The target is a bacterial addiction module antidote protein of the HigA family, the antitoxin half of a toxin–antitoxin pair. The site is a mostly helical surface with adjoining loops, where a hydrophobic patch lies among several glutamates.

Target sequence: MNTKTIPEPHPGEILLEEYIKPAGVTPYRVAKDSGISQPTMNQIVNGKRPISTETALRLATYFSTSCELWVNLQKNYDLRIAERDLLPRIQAEVKPLQLGAA

Starting binder, a 121-residue nanobody: EVKLVESGGGLVQPGGSLRLSCAASGRYVWFYPFGWYRQTPGKQRDLVAGINFDGRTNYGDSVKGRFTISRDNTKNTVYLQMNSLKPEDTAVYYCAAGREGLPGPGSYTYWGQGTQVTVSS

Here is the predicted structure of the unmutated complex.
Amino acid sequence: MNTKTIPEPHPGEILLEEYIKPAGVTPYRVAKDSGISQPTMNQIVNGKRPISTETALRLATYFSTSCELWVNLQKNYDLRIAERDLLPRIQAEVKPLQLGAA
Amino acid sequence: EVKLVESGGGLVQPGGSLRLSCAASGRYVWFYPFGWYRQTPGKQRDLVAGINFDGRTNYGDSVKGRFTISRDNTKNTVYLQMNSLKPEDTAVYYCAAGREGLPGPGSYTYWGQGTQVTVSS
């Protein structure tokens, strides 16, 4: 299924297309040298698993980026998904705090 | 491939204002950090302002408080609002973009052709 209903790709796509491929390495090599398990790396680059904070630290170290790059990339993606999929229901269930109504 | 096109330069009086635009095209441009640099003849390009995809900014000391960098990811455009312009702000202004990390923050991969800003009476 095409997921073009949100503007941002999964963070794993950015990792693969903007870091791994341009560096001339493979996901296998990155996982091996950064201490990420092969199944975890595969799931991340295929959009099946989020980048955890530990993984973010490992990628930041390996690619010489800030850790914030990976953490914020994942956070922004998760928020966009949640705003699309969860927020309408939450707004129906939770009412803003009303102060001063007495 | 990323392409950067600056616009908005021109001649302005001291104390005036000018807004530069950098229109970016290419895959994943919303992700790239952007920077504005300026250069006078015979000198190195100096950082004016930078902005990351998450909104974090930085400024050169000589422009802090007078210039504001911003980005509009819906238009893939980065802006530099320049207020209280001084003759020493006269330069060619370049928009730059590149991936964080390899190459490092000072190694922007993509550059525009530049736009001239002249501040004189």

Residues are numbered sequentially along each chain, without an antibody numbering scheme. All structures and binding changes described here are computed, not measured.

In the starting design, CDR1 residues Y28, W30 and F31 together cover target P9, I14, Y19, L69 and L73. Binder R27 and Y28 make polar contacts with target E13, as binder Y32 and R99 do with target E18. In CDR2, F53 rests on target L69, N72 and L73, while in CDR3, E100 hydrogen-bonds to target S66. Each candidate is built from and compared with the best design so far, called the reference.

Candidate 1 carries P33→A, and what this produces is much tighter predicted binding. Neither residue at this CDR1 position has a stable contact with the target, and the only change elsewhere is that binder Y28 leaves target P9, so the contacts do not explain the gain. Removing proline's backbone constraint may help the neighbouring aromatic residues settle. The substitution is carried forward.

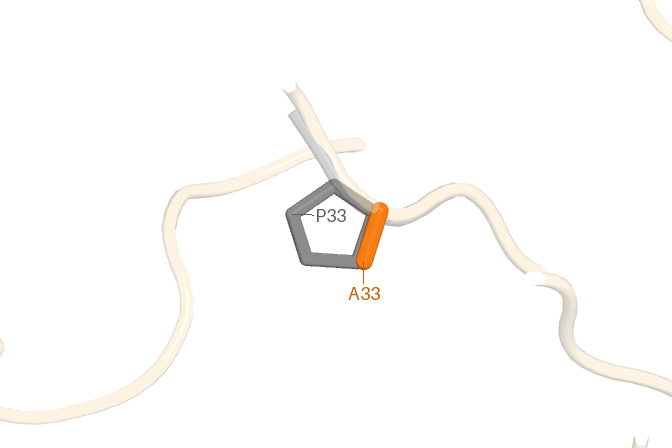
P33→A, with the old side chain gray and the new one orange; target residues, blue in the close-ups, are too distant to appear here. Throughout, dashed lines are the polar contacts of just the one model drawn; the description keeps to bonds found in a majority of the models.

For W30→F in CDR1, candidate 2, the model expects binding to rise. In the reference, tryptophan lies against target P9, I14 and L73; phenylalanine keeps all three and adds E8. Binder Y28 regains target P9 and binder F31 reaches target E18, suggesting that the smaller ring lets the loop fit more closely. The gain comes even though binder D54 loses target N72 and approaches the like charge of target E68. This becomes the reference.

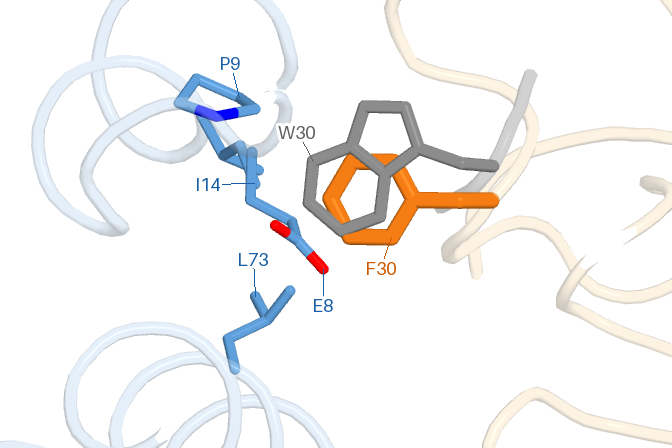
W30→F beside target E8, P9, I14 and L73.

Modeling of candidate 3 suggests that, with G104→S, the binder retains about the same affinity. This CDR3 position makes no lasting target contact as either glycine or serine, so the added hydroxyl has no evident partner. The reference is unchanged.

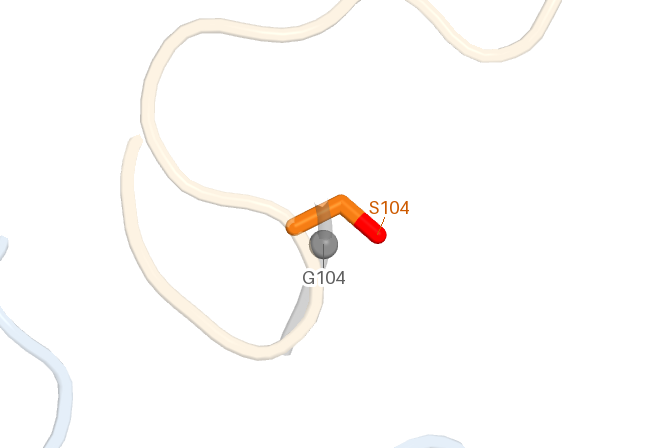
G104→S, with no target residue near enough to be drawn.

With Y28→F + G101→E + L102→D + P103→A in place, candidate 4 is predicted to bind far worse. It cannot be placed reliably on the target, so only the former contacts can be read. Binder Y28 loses the hydroxyl suited to bonding with target E13, and binder P103 loses the ring that rests on target Y19, P22 and A23. Two new carboxylates in CDR3 may also be repelled by this acidic site. No single cause is isolated, and the set is discarded.

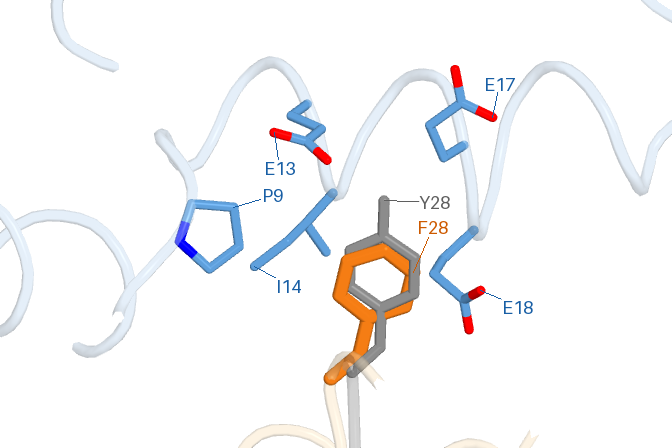
Y28→F, with the variant laid onto the reference pose, near target P9, E13, I14, E17 and E18.

What F30→W + L102→P + P105→S + Y108→P produces in candidate 5 is weaker modelled binding. Binder W30 misses target I14, which phenylalanine reaches. Binder P102 touches target F63 but lacks leucine's backbone hydrogen bond to it and its contact with target S64. CDR3 positions 105 and 108 have no stable target contact before or after. The loss is consistent with the earlier preference for F30, although the other substitutions may contribute. None is kept.

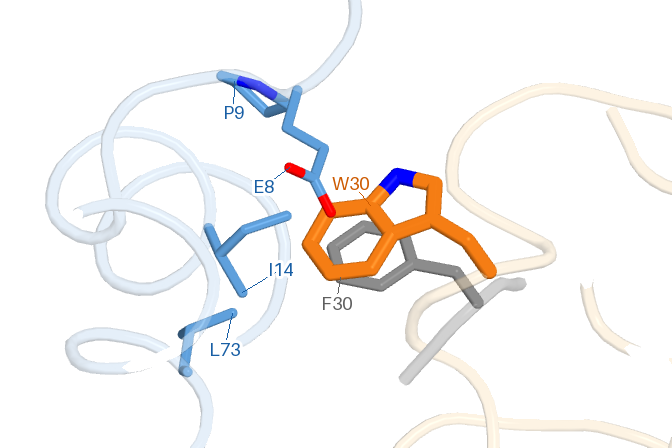
F30→W beside target E8, P9, I14 and L73.

For Y32→H, candidate 6, the model expects binding to fall sharply. This CDR1 tyrosine both lies against target E18 and hydrogen-bonds to it, whereas histidine only grazes it, probably because it is too short to put a donor in the same place. CDR3 also loosens: E100 loses its packing against target S66, and binder P103 leaves target Y19 and P22. Tyrosine stays.

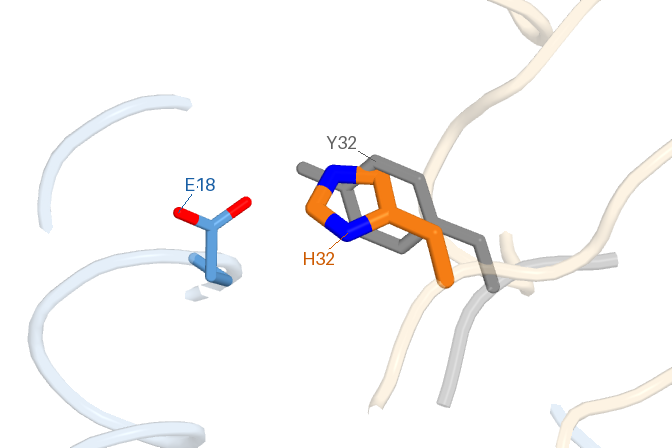
Y32→H beside target E18.

Modeling suggests that, with F30→W + D54→L + P103→G + S107→G, candidate 7 loses much of its affinity. In CDR2, L54 replaces a like-charge encounter with packing against target E68 and N72, which looks favorable in itself. However, binder W30 holds only target P9 and L73, and binder G103 gives up proline's contacts with target Y19, P22 and A23. Binder position 107 stays out of contact, though two new glycines may make CDR3 too flexible. These effects cannot be separated, and the reference stands.

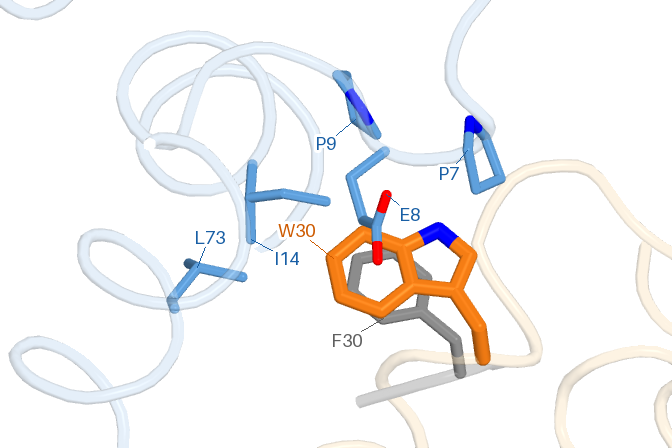
F30→W among target P7, E8, P9, I14 and L73.

Candidate 8, with Y28→F + F31→R + R99→N + G101→D in place, is expected to bind far worse. No dependable pose emerges. In the reference, binder F31 sits on target I14, E18, Y19 and L73, a largely nonpolar surface where arginine's charge would probably be costly to bury. The set also removes the binder's Y28 hydroxyl and shortens R99, which lies along target E18 and Y19. Any of these, or the added aspartate, could matter, and all are dropped.

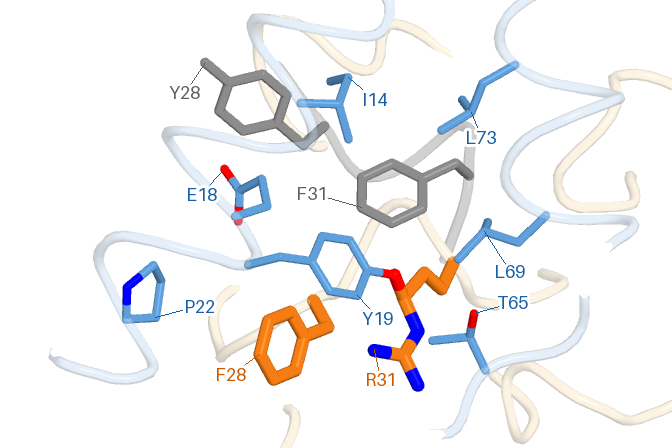
F31→R + Y28→F, with target residues including I14, E18, Y19, L69 and L73.

In candidate 9, R27→K + Y28→L + G101→D + L102→V produces much weaker predicted binding, and the binder's placement is uncertain. Lysine could in principle preserve the salt bridge from binder R27 to target E13. Leucine, however, cannot reproduce the hydrogen bond from binder Y28 to that glutamate, and is unlikely to match the ring's spread over target P9, I14, E17 and E18. The CDR3 changes beside target F63 and S64 may add to the loss. The reference is retained.

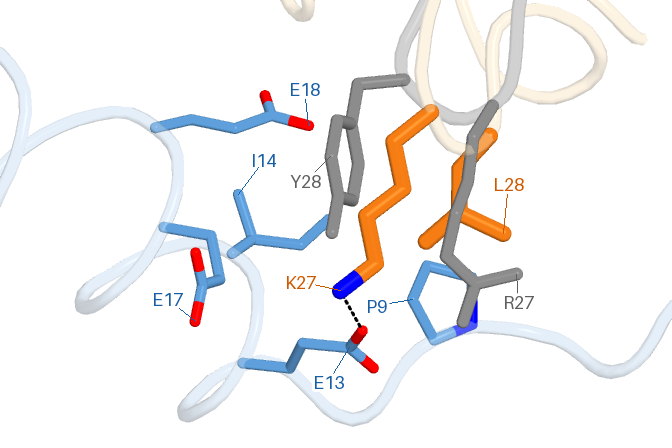
Y28→L + R27→K near target P9, E13, I14, E17 and E18.

For D54→L + G98→R + L102→P + G104→S, candidate 10, the model expects binding to rise. Binder L54 lies against target E68 and N72, removing the close approach of two acids. CDR3 rearranges: P102 keeps contact with target S64, S104 meets target A23, and G106 forms a backbone hydrogen bond with target P22, while P103 loses its packing against target Y19 and P22. Binder R98 has no persistent partner, though its charge may complement the acidic site. This comparison credits no single substitution, and all four enter the reference.

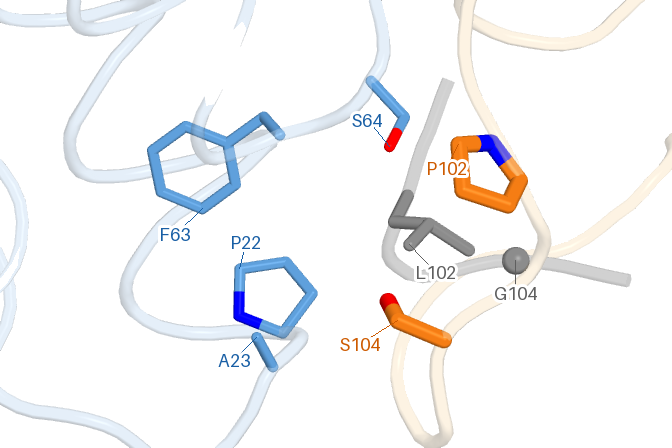
L102→P + G104→S beside target P22, A23, F63 and S64.

Modeling of candidate 11 suggests that P105→K costs the binder affinity. Proline only brushes target P22 and A23, and lysine only P22, so the effect is probably indirect. Binder S104 shifts from target A23 to P22, binder P102 leaves target S64, and the backbone bond from binder G106 to target P22 disappears. Proline may hold CDR3 in the shape these contacts need, and it is retained.

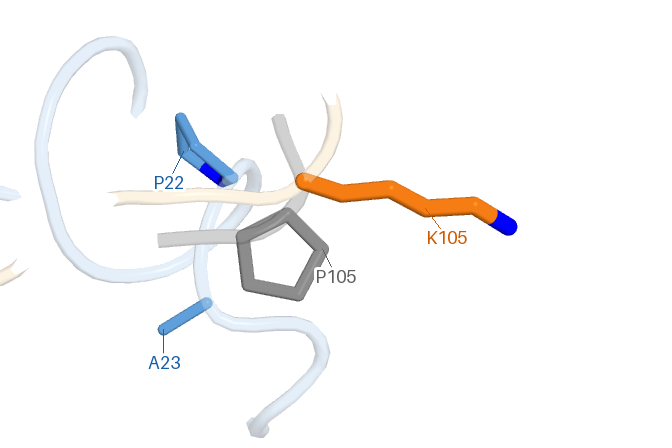
P105→K near target P22 and A23.

With P102→L in place, candidate 12 is predicted to bind worse. Leucine restores the backbone hydrogen bond to target F63, and binder R99 gains a salt bridge to target E18, but binder G106 loses its bond to target P22. More contacts therefore need not mean a better design. This reversion supports P102 in the present loop, perhaps because it stabilizes the loop's path, and proline stays.

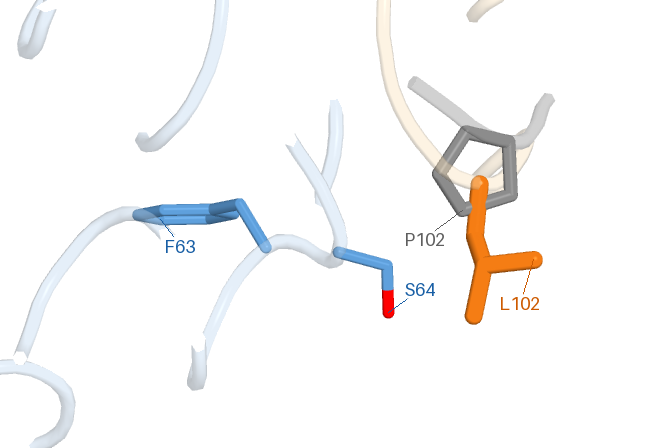
P102→L beside target F63 and S64.

What F30→W alone produces, in candidate 13, is weaker computed binding. Tryptophan keeps target E8, P9 and L73 but loses I14, with no changes elsewhere. As in candidate 2, the bulkier ring seems unable to fit all four residues at once. Phenylalanine is kept.

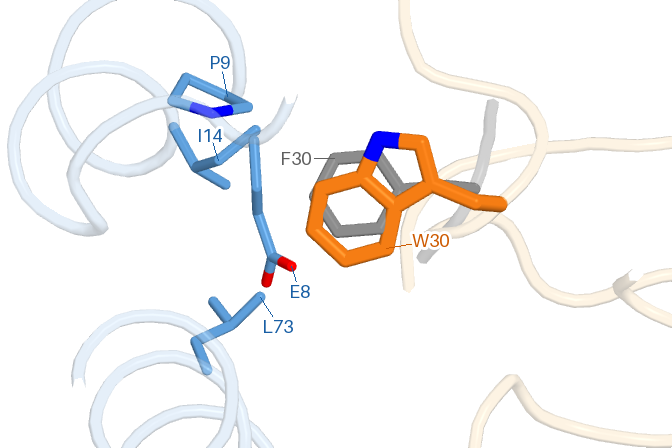
F30→W with target E8, P9, I14 and L73.

For F30→V, candidate 14, the model expects binding to fall steeply. Valine holds none of phenylalanine's contacts with target E8, P9, I14 and L73, and the pose shifts. Binder F31 leaves target E18 and Y19, and binder E100 loses its bond to the backbone of target S66. Hydrophobicity alone appears insufficient, since the side chain must also reach the patch. The substitution is rejected.

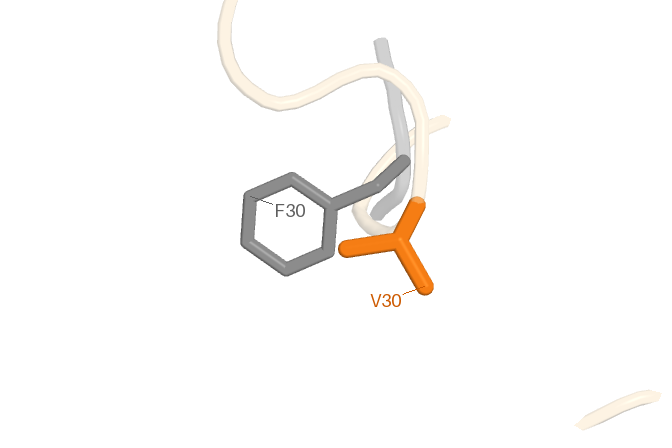
F30→V, with the old binder laid onto the new pose and no target residue close enough to be drawn.

Modeling suggests that, with F53→L + R99→Y + G101→Y + S104→T, candidate 15 suffers a large loss of affinity. Its pose is too uncertain to assign new contacts. The set removes the binder's aromatic ring from target L69, N72 and L73, and replaces the arginine that bonds to the backbone of target E18. A tyrosine in place of binder G101 could also crowd the interface. The cause remains unresolved, and nothing is carried forward.

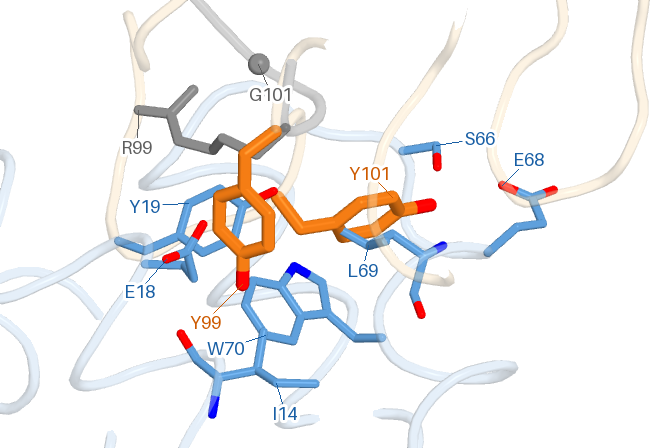
G101→Y + R99→Y, with the variant laid onto the reference pose, near target residues including E18, Y19, S66, E68 and L69.

With F53→N in place, candidate 16 is expected to bind far worse. The small polar amide keeps none of the CDR2 ring's contacts with target L69, N72 and L73, and neighbouring binder L54 loses target E68. A new salt bridge from binder R99 to target E18 does not compensate, which suggests that covering the two target leucines matters more. Phenylalanine stays.

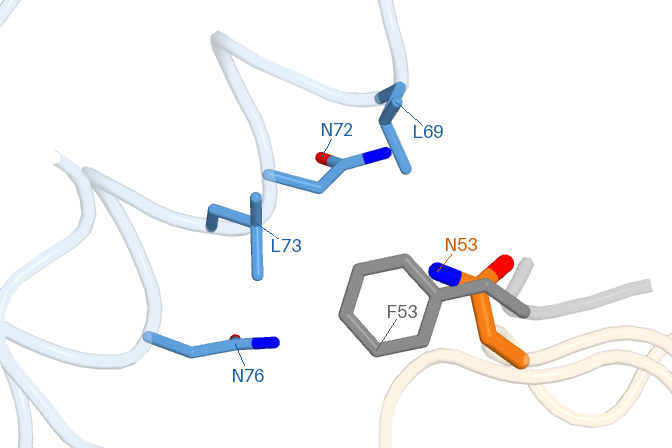
F53→N beside target L69, N72, L73 and N76.

The best design overall is candidate 10, which differs from the start by W30→F + P33→A + D54→L + G98→R + L102→P + G104→S. It is predicted to bind far better than the starting design, and its interface is modelled with confidence.

Final sequence: EVKLVESGGGLVQPGGSLRLSCAASGRYVFFYAFGWYRQTPGKQRDLVAGINFLGRTNYGDSVKGRFTISRDNTKNTVYLQMNSLKPEDTAVYYCAARREGPPSPGSYTYWGQGTQVTVSS

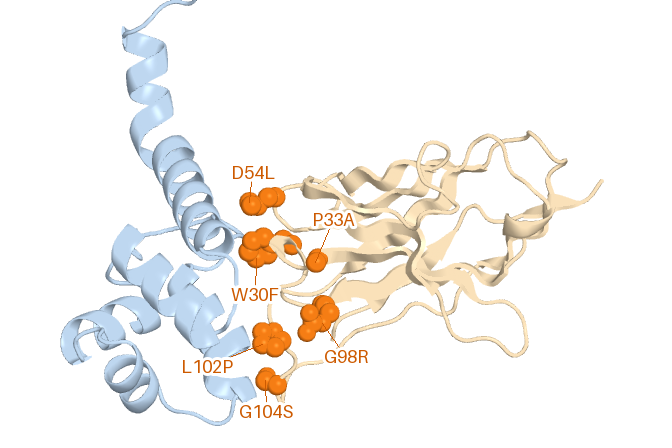
The final complex, with the target pale blue, the binder pale orange and the side chains that differ from the start as orange spheres.

Against this target, the predictions favor well-fitted aromatic rings over the hydrophobic patch: binder F30 on target E8, P9, I14 and L73, and binder F53 on target L69, N72 and L73. They also favor tyrosine at binder position 32, long enough to hydrogen-bond to target E18. Binder R27, Y28, F31, R99 and E100 supply further packing and bonds around target E13, E18, Y19 and S66, although none is tested alone. Loop shape appears to matter too, with alanine preferred at binder position 33 and proline at 102 and 105 in the final CDR3. Leucine at binder position 54 is a plausible neighbour for target E68, but is supported only in combination. The predictions argue against tryptophan or valine at binder position 30, histidine at 32 and asparagine at 53, and, with less certainty about the cause, against combining an acidic or bulky residue at 101 with changes to the aromatic contacts.